The binder covers a mostly helical surface of the Rap1a immunity protein domain-containing protein from Granulicella tundricola. A strip of valine, alanine and methionine side chains runs along this surface, bordered by polar and charged residues and by loops with exposed backbone.

Target sequence: MAQTSGLGLYQSCQLTTKPENSLSENDHLRYVTCVVFVTAITMGYEMGTKTRCVAAGTTNTQLGIIVYKYLDDHPEMLNLDPGTLTIRAVRQAFPCPVKH

Starting design, a 91-residue minibinder: NSWFISEDRIKRQKEATDAAKRYIKKLLKGGTRESWKKILILLNLMLFLLSQMKDFFKEANGEDSEKFIKKVDKLKKRAKKLKKIAEKKLA

The two are predicted to dock like this:
């Protein structure tokens, strides 16, 4: 399952809500793709904007859950770019003040 | 300034790359076309993450940045080699 759309991201990140040891082989792939993808996008976003809005101690699994919940609340957005959706989910969970 | 201090970001980066590596090793035992498709997906994601990590360590230019960059480059080289193998298997 590739991260080519918000739907793929939604399906992959759903698995972060479950205990890792309960996952089938195919579900485990989805879990890992979610966690690697959202970690990479979040890091790129924070580095590009020079912000550190994600709370200290936040885990990869927590980021996956945050993304899943955002998408579950916004099914009309599932055709959108998964990187953009990850950023929106992270910004909603960890708002950064606009720097002036 | 606060974006340079991110011990938890470094931890998340390592955990994500390690998770991908562990699952790729498991998939290599399979030897099927489906396993190689999954390996390629994971390698592309891992290379994307590793490129972001390299850029992060270059900009942070903190203690041990060169050490981490060397580790990232080694992983990228191995991932690119395995990616070429996967592409041949799927051709």
């Amino acid at each position: 399952m590739a991260q080519t759309s918000g739907l793929g991201l939604y399906q992959s990140c759903q698995l972060t809500t479950k205990p890792e040891n309960s996952l089938s082989e195919n579900d485990h792939l989805r879990y890992v793709t979610c966690v690697v993808f959202v970690t990479a996008i979040t890091m790129g976003y924070e580095m590009g904007t020079k912000t550190r809005c994600v709370a200290a101690g936040t885990t990869n699994t927590q980021l996956g859950i945050i993304v899943y919940k955002y998408l579950d609340d916004h099914p009309e957005m599932l055709n959108l770019d998964p990187g953009t959706l990850t950023i929106r989910a992270v910004r909603q969970a960890f708002p950064c003040p606009v720097k002036h | 300034n606060s974006w340079f201090i991110s011990e938890d970001r470094i931890k998340r980066q390592k955990e994500a790359t390690d998770a991908a590596k562990r699952y790729i090793k498991k998939l290599l035992k399979g030897g099927t076309r489906e396993s190689w498709k999954k390996i390629l997906i994971l390698l592309n994601l891992m290379l994307f993450l590793l490129s972001q990590m390299k850029d992060f360590f270059k900009e942070a230019n903190g203690e041990d940045s060169e050490k981490f960059i060397k580790k990232v480059d080694k992983l990228k080289k191995r991932a690119k080699k395995l990616k070429k193998i996967a592409e041949k298997k799927l051709a």

All structures and effects described here come from a structural model, so they are plausible predictions that remain untested. Each variant is made from the baseline, the best design up to that point, and is compared with it. Substitutions are always in the binder.

## Variant 1: positions 12 and 13

Arg12 to Lys and Gln13 to Glu both fall in the first helix. Arg12 lies against target Thr59 and Asn60 and hydrogen-bonds to the backbone of target Thr58, while Gln13 rests on target Met43. Following these substitutions, the binder is predicted to bind less tightly.

Lys12 keeps the hydrogen bond and Glu13 still meets target Met43, but the second helix loses some nonpolar packing. The local contacts change too little to explain the result.

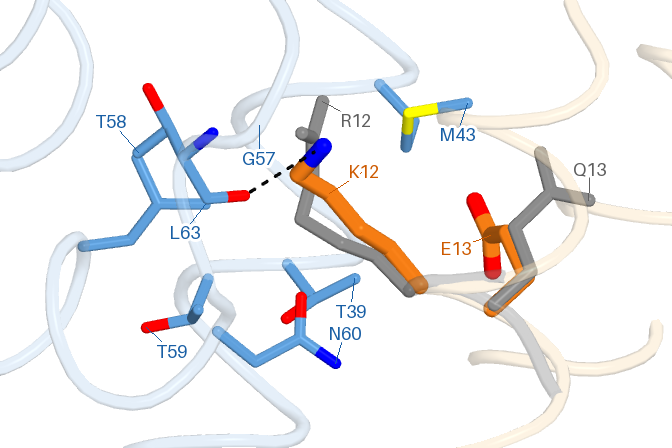
Arg12 to Lys and Gln13 to Glu near target Met43, Thr58 and Asn60, with old side chains gray, new ones orange and target residues blue. In every panel, a dashed line is a polar contact in that particular model; a bond that most other predictions lack is treated as absent in the text.

## Variant 2: position 12

Arg12 to Leu replaces, by itself, the arginine that bonds to the target loop at Thr58. The model says this weakens the interface.

Leu12 packs against target Thr39, Thr59, Asn60 and Leu63, but the hydrogen bonds to target Thr58 and Asn60 disappear. Nonpolar contact seems a poor exchange for them beside exposed backbone.

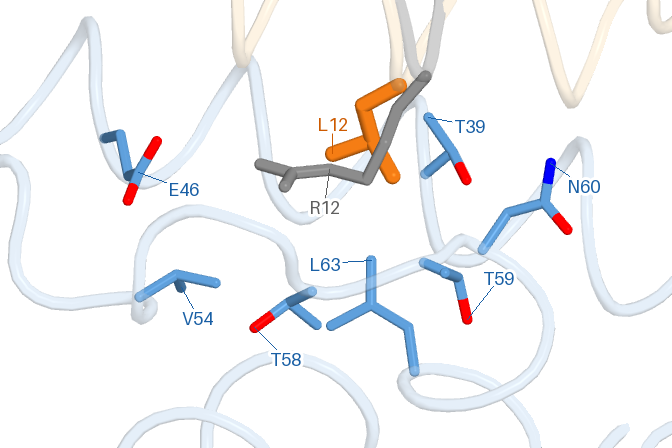
Arg12 to Leu among target Thr39, Thr58, Thr59, Asn60 and Leu63.

## Variant 3: positions 2, 45 and 48

This variant combines Ser2 to Gln, Leu45 to Asn and Phe48 to Trp. Ser2 only grazes target Arg52. In the second helix, Leu45 sits on target Thr33 and Phe37, and Phe48 on target Ala40 and Ile41. The variant is predicted to be a far worse binder than the baseline.

Asn45 hardly reaches the target, and Gln2 and Trp48 find no stable partner. Lost packing on the nonpolar strip is the likely cause, though the blame cannot be divided.

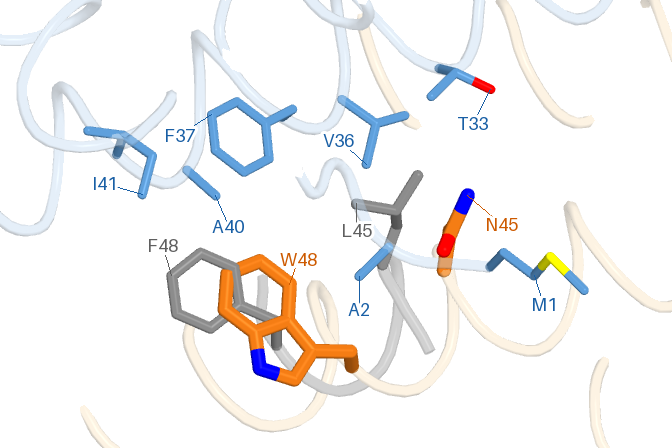
Leu45 to Asn and Phe48 to Trp opposite target Thr33, Phe37, Ala40 and Ile41.

## Variant 4: positions 9, 49 and 52

Here the substitutions are Arg9 to Asn, Leu49 to Ile and Gln52 to Thr. Arg9 forms a salt bridge with target Glu46 but lies near the like charge of target Arg52. Leu49 covers target Val36 and Ala40, and Gln52 skims the target around Met43. Predicted binding holds about level.

Asn9 hydrogen-bonds to target Glu46 and touches Met43, Ile49 keeps the leucine's partners, and Thr52 has no steady contact. Relief from charge repulsion may offset the lost salt bridge. The starting design remains the baseline.

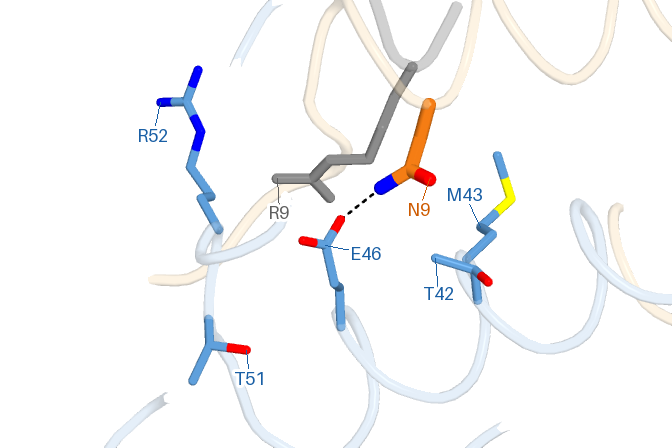
Arg9 to Asn beside target Met43, Glu46 and Arg52.

## Variant 5: position 52

Gln52 to Thr is now made alone, where the glutamine brushes target Ala40, Met43, Gly44 and Met47. Once it is made, the modelled interaction is essentially preserved.

Thr52 settles against target Ala40 and Met43, while binder Asp8 loses its bond to the backbone of target Gly57. These small changes may cancel, and the substitution is not kept.

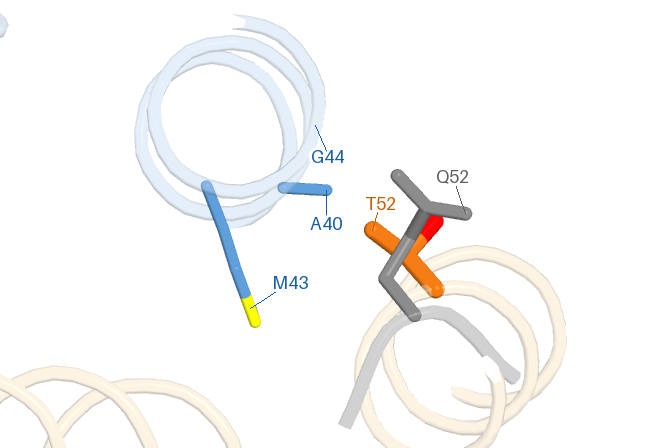
Gln52 to Thr facing target Ala40, Met43 and Gly44.

## Variant 6: position 23

Tyr23 to Gln alters a first-helix residue that lies on target His28 and Leu29 and hydrogen-bonds to the backbone of target Glu25. With this substitution, the binder is expected to bind far more tightly.

Gln23 hydrogen-bonds to target His28 and packs on Val32, which binder Ala19 now reaches too. A slimmer side chain may let the helix seat better than the rigid ring does. This variant becomes the baseline.

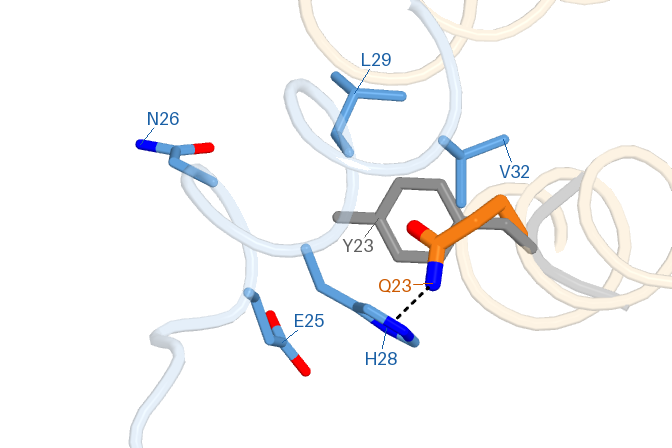
Tyr23 to Gln near target Glu25, His28, Leu29 and Val32.

## Variant 7: positions 23, 26 and 49

Gln23 to Met comes with Lys26 to Tyr and Leu49 to Ile. Gln23 engages target His28 and Val32, Lys26 lightly touches target His28, and Leu49 spans target Val36 and Ala40. According to the model, the set greatly weakens the interface.

Met23 rests on target Glu25 and His28, giving up the hydrogen bond and Val32. Tyr26 also leans on target Glu25, and Ile49 retains only Val36. Thinner coverage of the nonpolar strip may be responsible, but no one substitution is isolated.

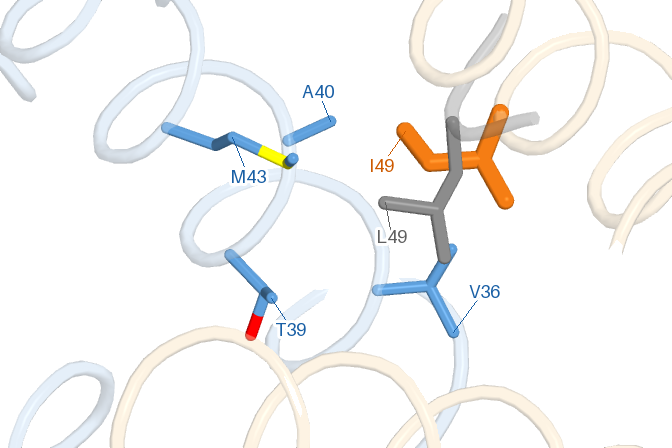
Leu49 to Ile over target Val36, Thr39, Ala40 and Met43.

## Variant 8: positions 4, 23 and 56

This variant makes Phe4 to Asp, Gln23 to Leu and Phe56 to Tyr. Phe4, in the N-terminal loop, has no lasting target contact. Gln23 meets target His28 and Val32, and Phe56 lies on target Met43 and Met47. The result is a better predicted binder than the baseline.

Asp4 bonds through its backbone to target Arg52, Leu23 covers target His28, Leu29 and Val32, and Tyr56 keeps both methionines. Binder Arg22 also gains a salt bridge with target Glu20. Leucine plausibly suits its largely nonpolar patch, but the credit belongs to the set, and all three are carried forward.

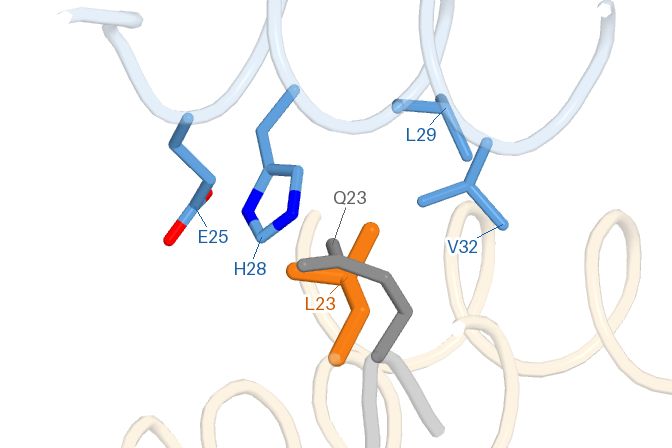
Gln23 to Leu against target His28, Leu29 and Val32.

## Variant 9: position 56

Tyr56 to Gln changes the second-helix residue resting on target Met43 and Met47. Computed binding worsens.

Gln56 touches the same methionines, but binder Trp3, Asp4 and Arg9 lose contacts with the target. An aromatic face probably suits the sulfur-containing side chains better than an amide does, and may steady this end of the interface.

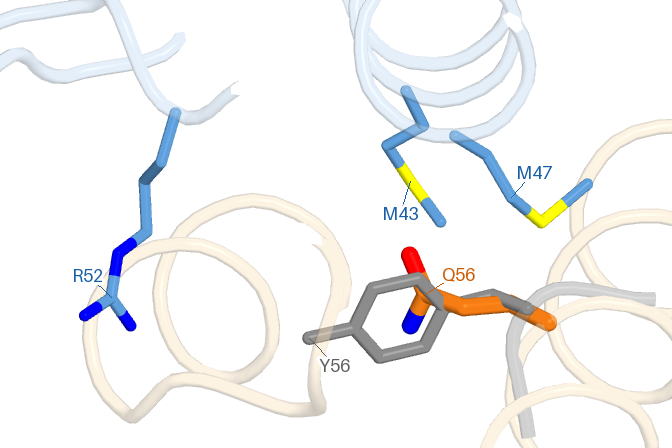
Tyr56 to Gln beside target Met43, Met47 and Arg52.

## Variant 10: positions 49 and 56

Leu49 to Ile is paired with Tyr56 to Glu. Leu49 contacts target Val36 and Ala40, and Tyr56 target Met43 and Met47. Once both are made, the predicted interaction is severely undermined.

Ile49 trades target Ala40 for Thr39, and Glu56 places a carboxylate against the methionines. Charge on a nonpolar patch is likely costly, in keeping with the glutamine result, although Ile49 may contribute.

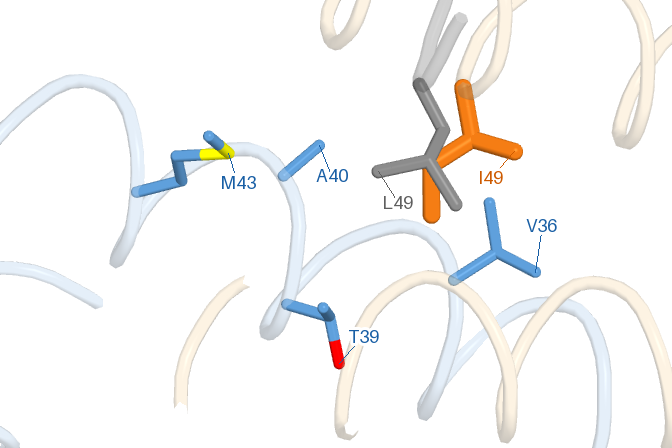
Leu49 to Ile with target Val36, Thr39 and Ala40.

## Variant 11: positions 9 and 68

Arg9 to Tyr is made with Phe68 to Tyr. Arg9 pairs with target Glu46 and bonds to the backbone of target Val54, while Phe68, in the third helix, has no steady target contact. Following these substitutions, the binder is predicted to bind more tightly.

The binder shifts on the target. Tyr9 packs on target Met43, Glu46 and Met47 and hydrogen-bonds to Glu46, and binder Arg12 takes over the salt bridge. Tyrosine seems suited to a spot where methionines adjoin an acid. Tyr68 makes no steady contact, but an indirect effect cannot be excluded. Both enter the baseline.

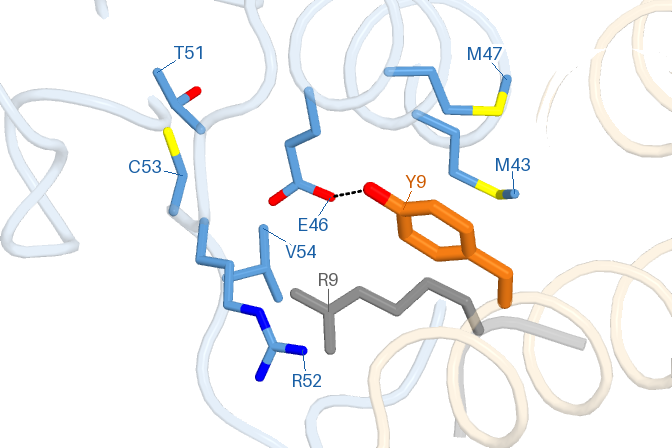
Arg9 to Tyr among target Met43, Glu46, Met47 and Val54.

## Variant 12: positions 42 and 49

Leu42 to Ser and Leu49 to Ile both lie in the second helix. Leu42 now covers target Val32, Thr33 and Val36, and Leu49 target Ala40 and Met43. The model says the pair leaves the interface about as strong as before.

Ser42 keeps only target Val36, and Ile49 meets target Ala40 and Met47. New packing by binder Glu15 and Leu45 may compensate for the smaller side chain at 42. The baseline stands.

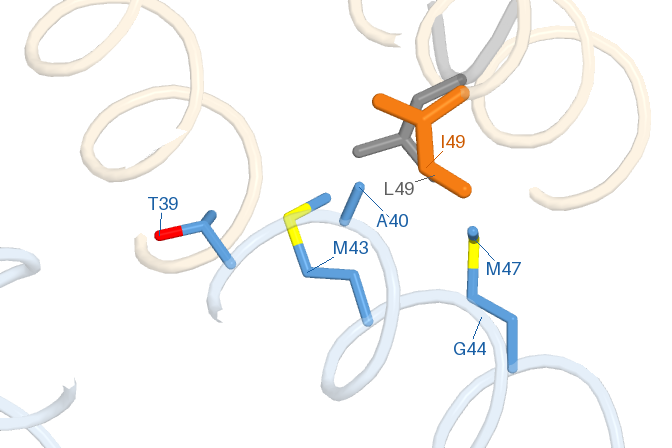
Leu49 to Ile near target Ala40, Met43 and Met47.

## Variant 13: position 19

Ala19 to Tyr enlarges a first-helix residue that only skims target Glu20 and Val32. This variant is a worse predicted binder than the baseline.

Tyr19 reaches target Glu20, Tyr31, Val32 and Val35 and hydrogen-bonds to Thr61. However, binder Arg12 loses its salt bridge with target Glu46, and binder Tyr9 stops packing on that glutamate. The ring may push the helix out of position, so that its added contacts cost more than they bring.

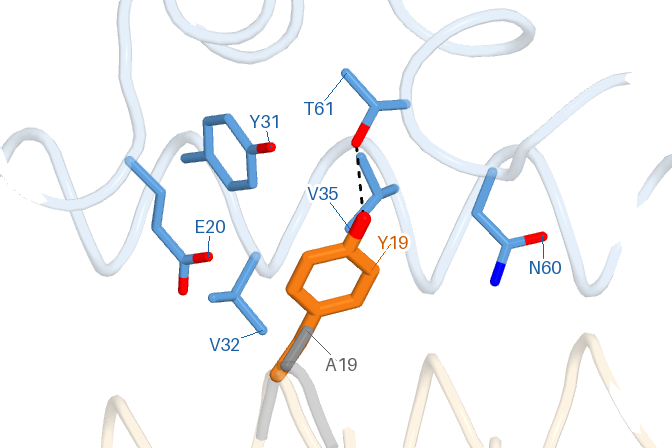
Ala19 to Tyr amid target Glu20, Tyr31, Val32, Val35 and Thr61.

## Variant 14: position 12

Arg12 to Tyr replaces a residue that now packs on target Met43 and Val54, pairs with target Glu46 and bonds through its backbone to target Asn60. In the model, binding worsens.

Tyr12 keeps the Asn60 bond, packs on target Thr39, Met43 and Thr58, and bonds to the Thr58 backbone, but the salt bridge is gone. Given the lysine and leucine variants, arginine's combination of reach, charge and hydrogen bonding appears hard to replace.

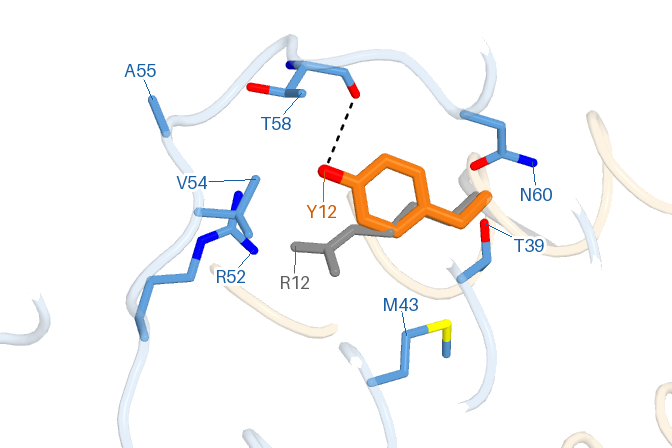
Arg12 to Tyr near target Thr39, Met43, Thr58 and Asn60.

## Variant 15: positions 9 and 56

Tyr9 to Arg and Tyr56 to Phe restore two starting residues. Tyr9 engages target Met43, Glu46 and Met47, and Tyr56 rests on target Met47. With both made, the interaction is predicted to weaken.

The binder shifts again. Arg9 regains the salt bridge with target Glu46 but sits near the positive target Arg52, and Phe56 contacts target Met43. Repulsion and lost methionine packing at position 9 are plausible causes, though Phe56 may share responsibility.

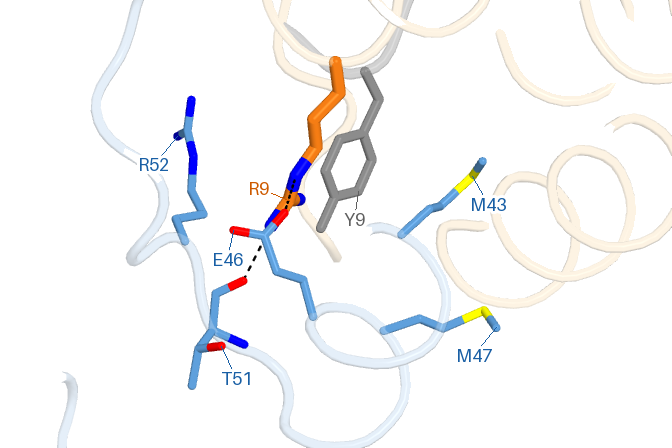
Tyr9 to Arg beside target Met43, Glu46, Met47 and Arg52.

## Variant 16: position 42

Leu42 to Gly removes the side chain lying across target Val32, Thr33 and Val36. The binder is then expected to bind less tightly.

Gly42 makes only faint contact with target Val36. Since serine is tolerated here alongside Ile49, lost bulk may not be the whole explanation, and glycine may also loosen the helix.

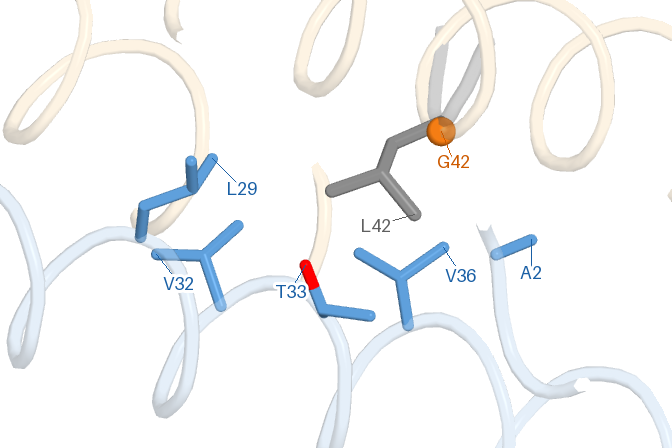
Leu42 to Gly opposite target Val32, Thr33 and Val36.

## Variant 17: position 11

Lys11 to Arg changes a first-helix residue that just brushes target Gly57. The model says the interface stays about as strong.

Arg11 packs on target Gly57 and hydrogen-bonds to the Thr58 backbone. Such contacts at an exposed edge may add little because water competes for them. The baseline keeps Lys11.

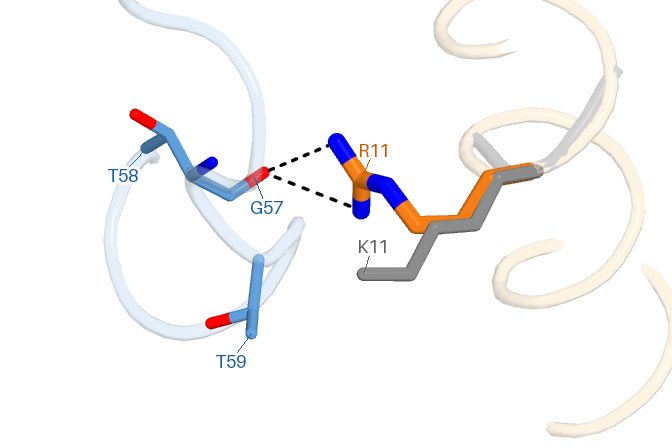
Lys11 to Arg by target Gly57, Thr58 and Thr59.

## Variant 18: positions 22, 23 and 27

This variant combines Arg22 to Glu, Leu23 to Ala and Leu27 to Phe. Arg22 forms a salt bridge with target Glu20, Leu23 covers target His28, Leu29 and Val32, and Leu27 touches target Glu25. It is predicted to be a far worse binder than the baseline.

Glu22 and Ala23 scarcely contact the target, while Phe27 lies on target Glu25 and Leu29. Binder Thr32 and Ser35 lose their hydrogen bonds to target Glu25. Charge reversal near an acid and lost packing probably both matter, but they cannot be separated.

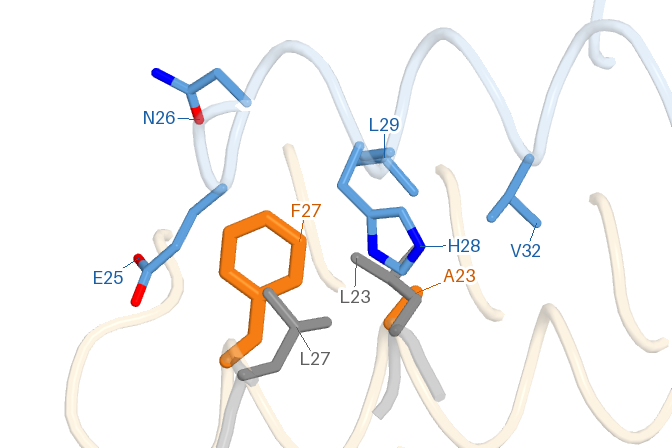
Leu23 to Ala and Leu27 to Phe near target Glu25, His28, Leu29 and Val32.

## The best design and what the target favors

Variant 11 is the best design overall, with a confidently modelled interface and far better predicted binding than the start. It carries Phe4 to Asp, Arg9 to Tyr, Tyr23 to Leu, Phe56 to Tyr and Phe68 to Tyr.

Final sequence: NSWDISEDYIKRQKEATDAAKRLIKKLLKGGTRESWKKILILLNLMLFLLSQMKDYFKEANGEDSEKYIKKVDKLKKRAKKLKKIAEKKLA

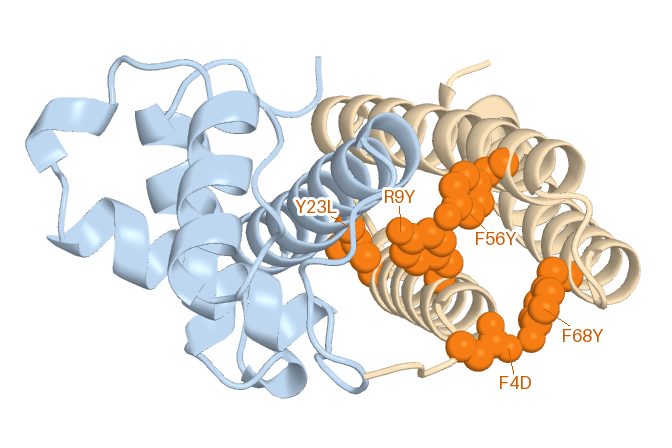
The whole final complex, with the target pale blue, the binder pale orange and side chains that differ from the start as orange spheres.

The predictions favor a nonpolar second helix over the target strip from Val32 to Met47, supplied by binder Leu42, Leu45, Met46, Leu49 and Met53, with an aromatic residue at 56 against the methionines. Positions 42 and 49 show some latitude, and threonine at 52 or arginine at 11 makes little difference.

On the first helix, they favor tyrosine at 9 and arginine at 12, which share target Met43 and Glu46. Position 19 does better with alanine than tyrosine. Position 23 is best served by glutamine or leucine reaching target His28 and Val32, with the support for leucine coming from a combined variant. Binder Arg22, Thr32 and Ser35 provide polar partners for target Glu20 and Glu25.

The predictions argue against replacing Arg12, a large ring at 19 or 23, glycine at 42, and glutamine or glutamate at 56. Combined variants also caution against an acid at 22, alanine at 23, asparagine at 45 and tryptophan at 48. Added contacts are best judged by whether the rest of the interface survives them.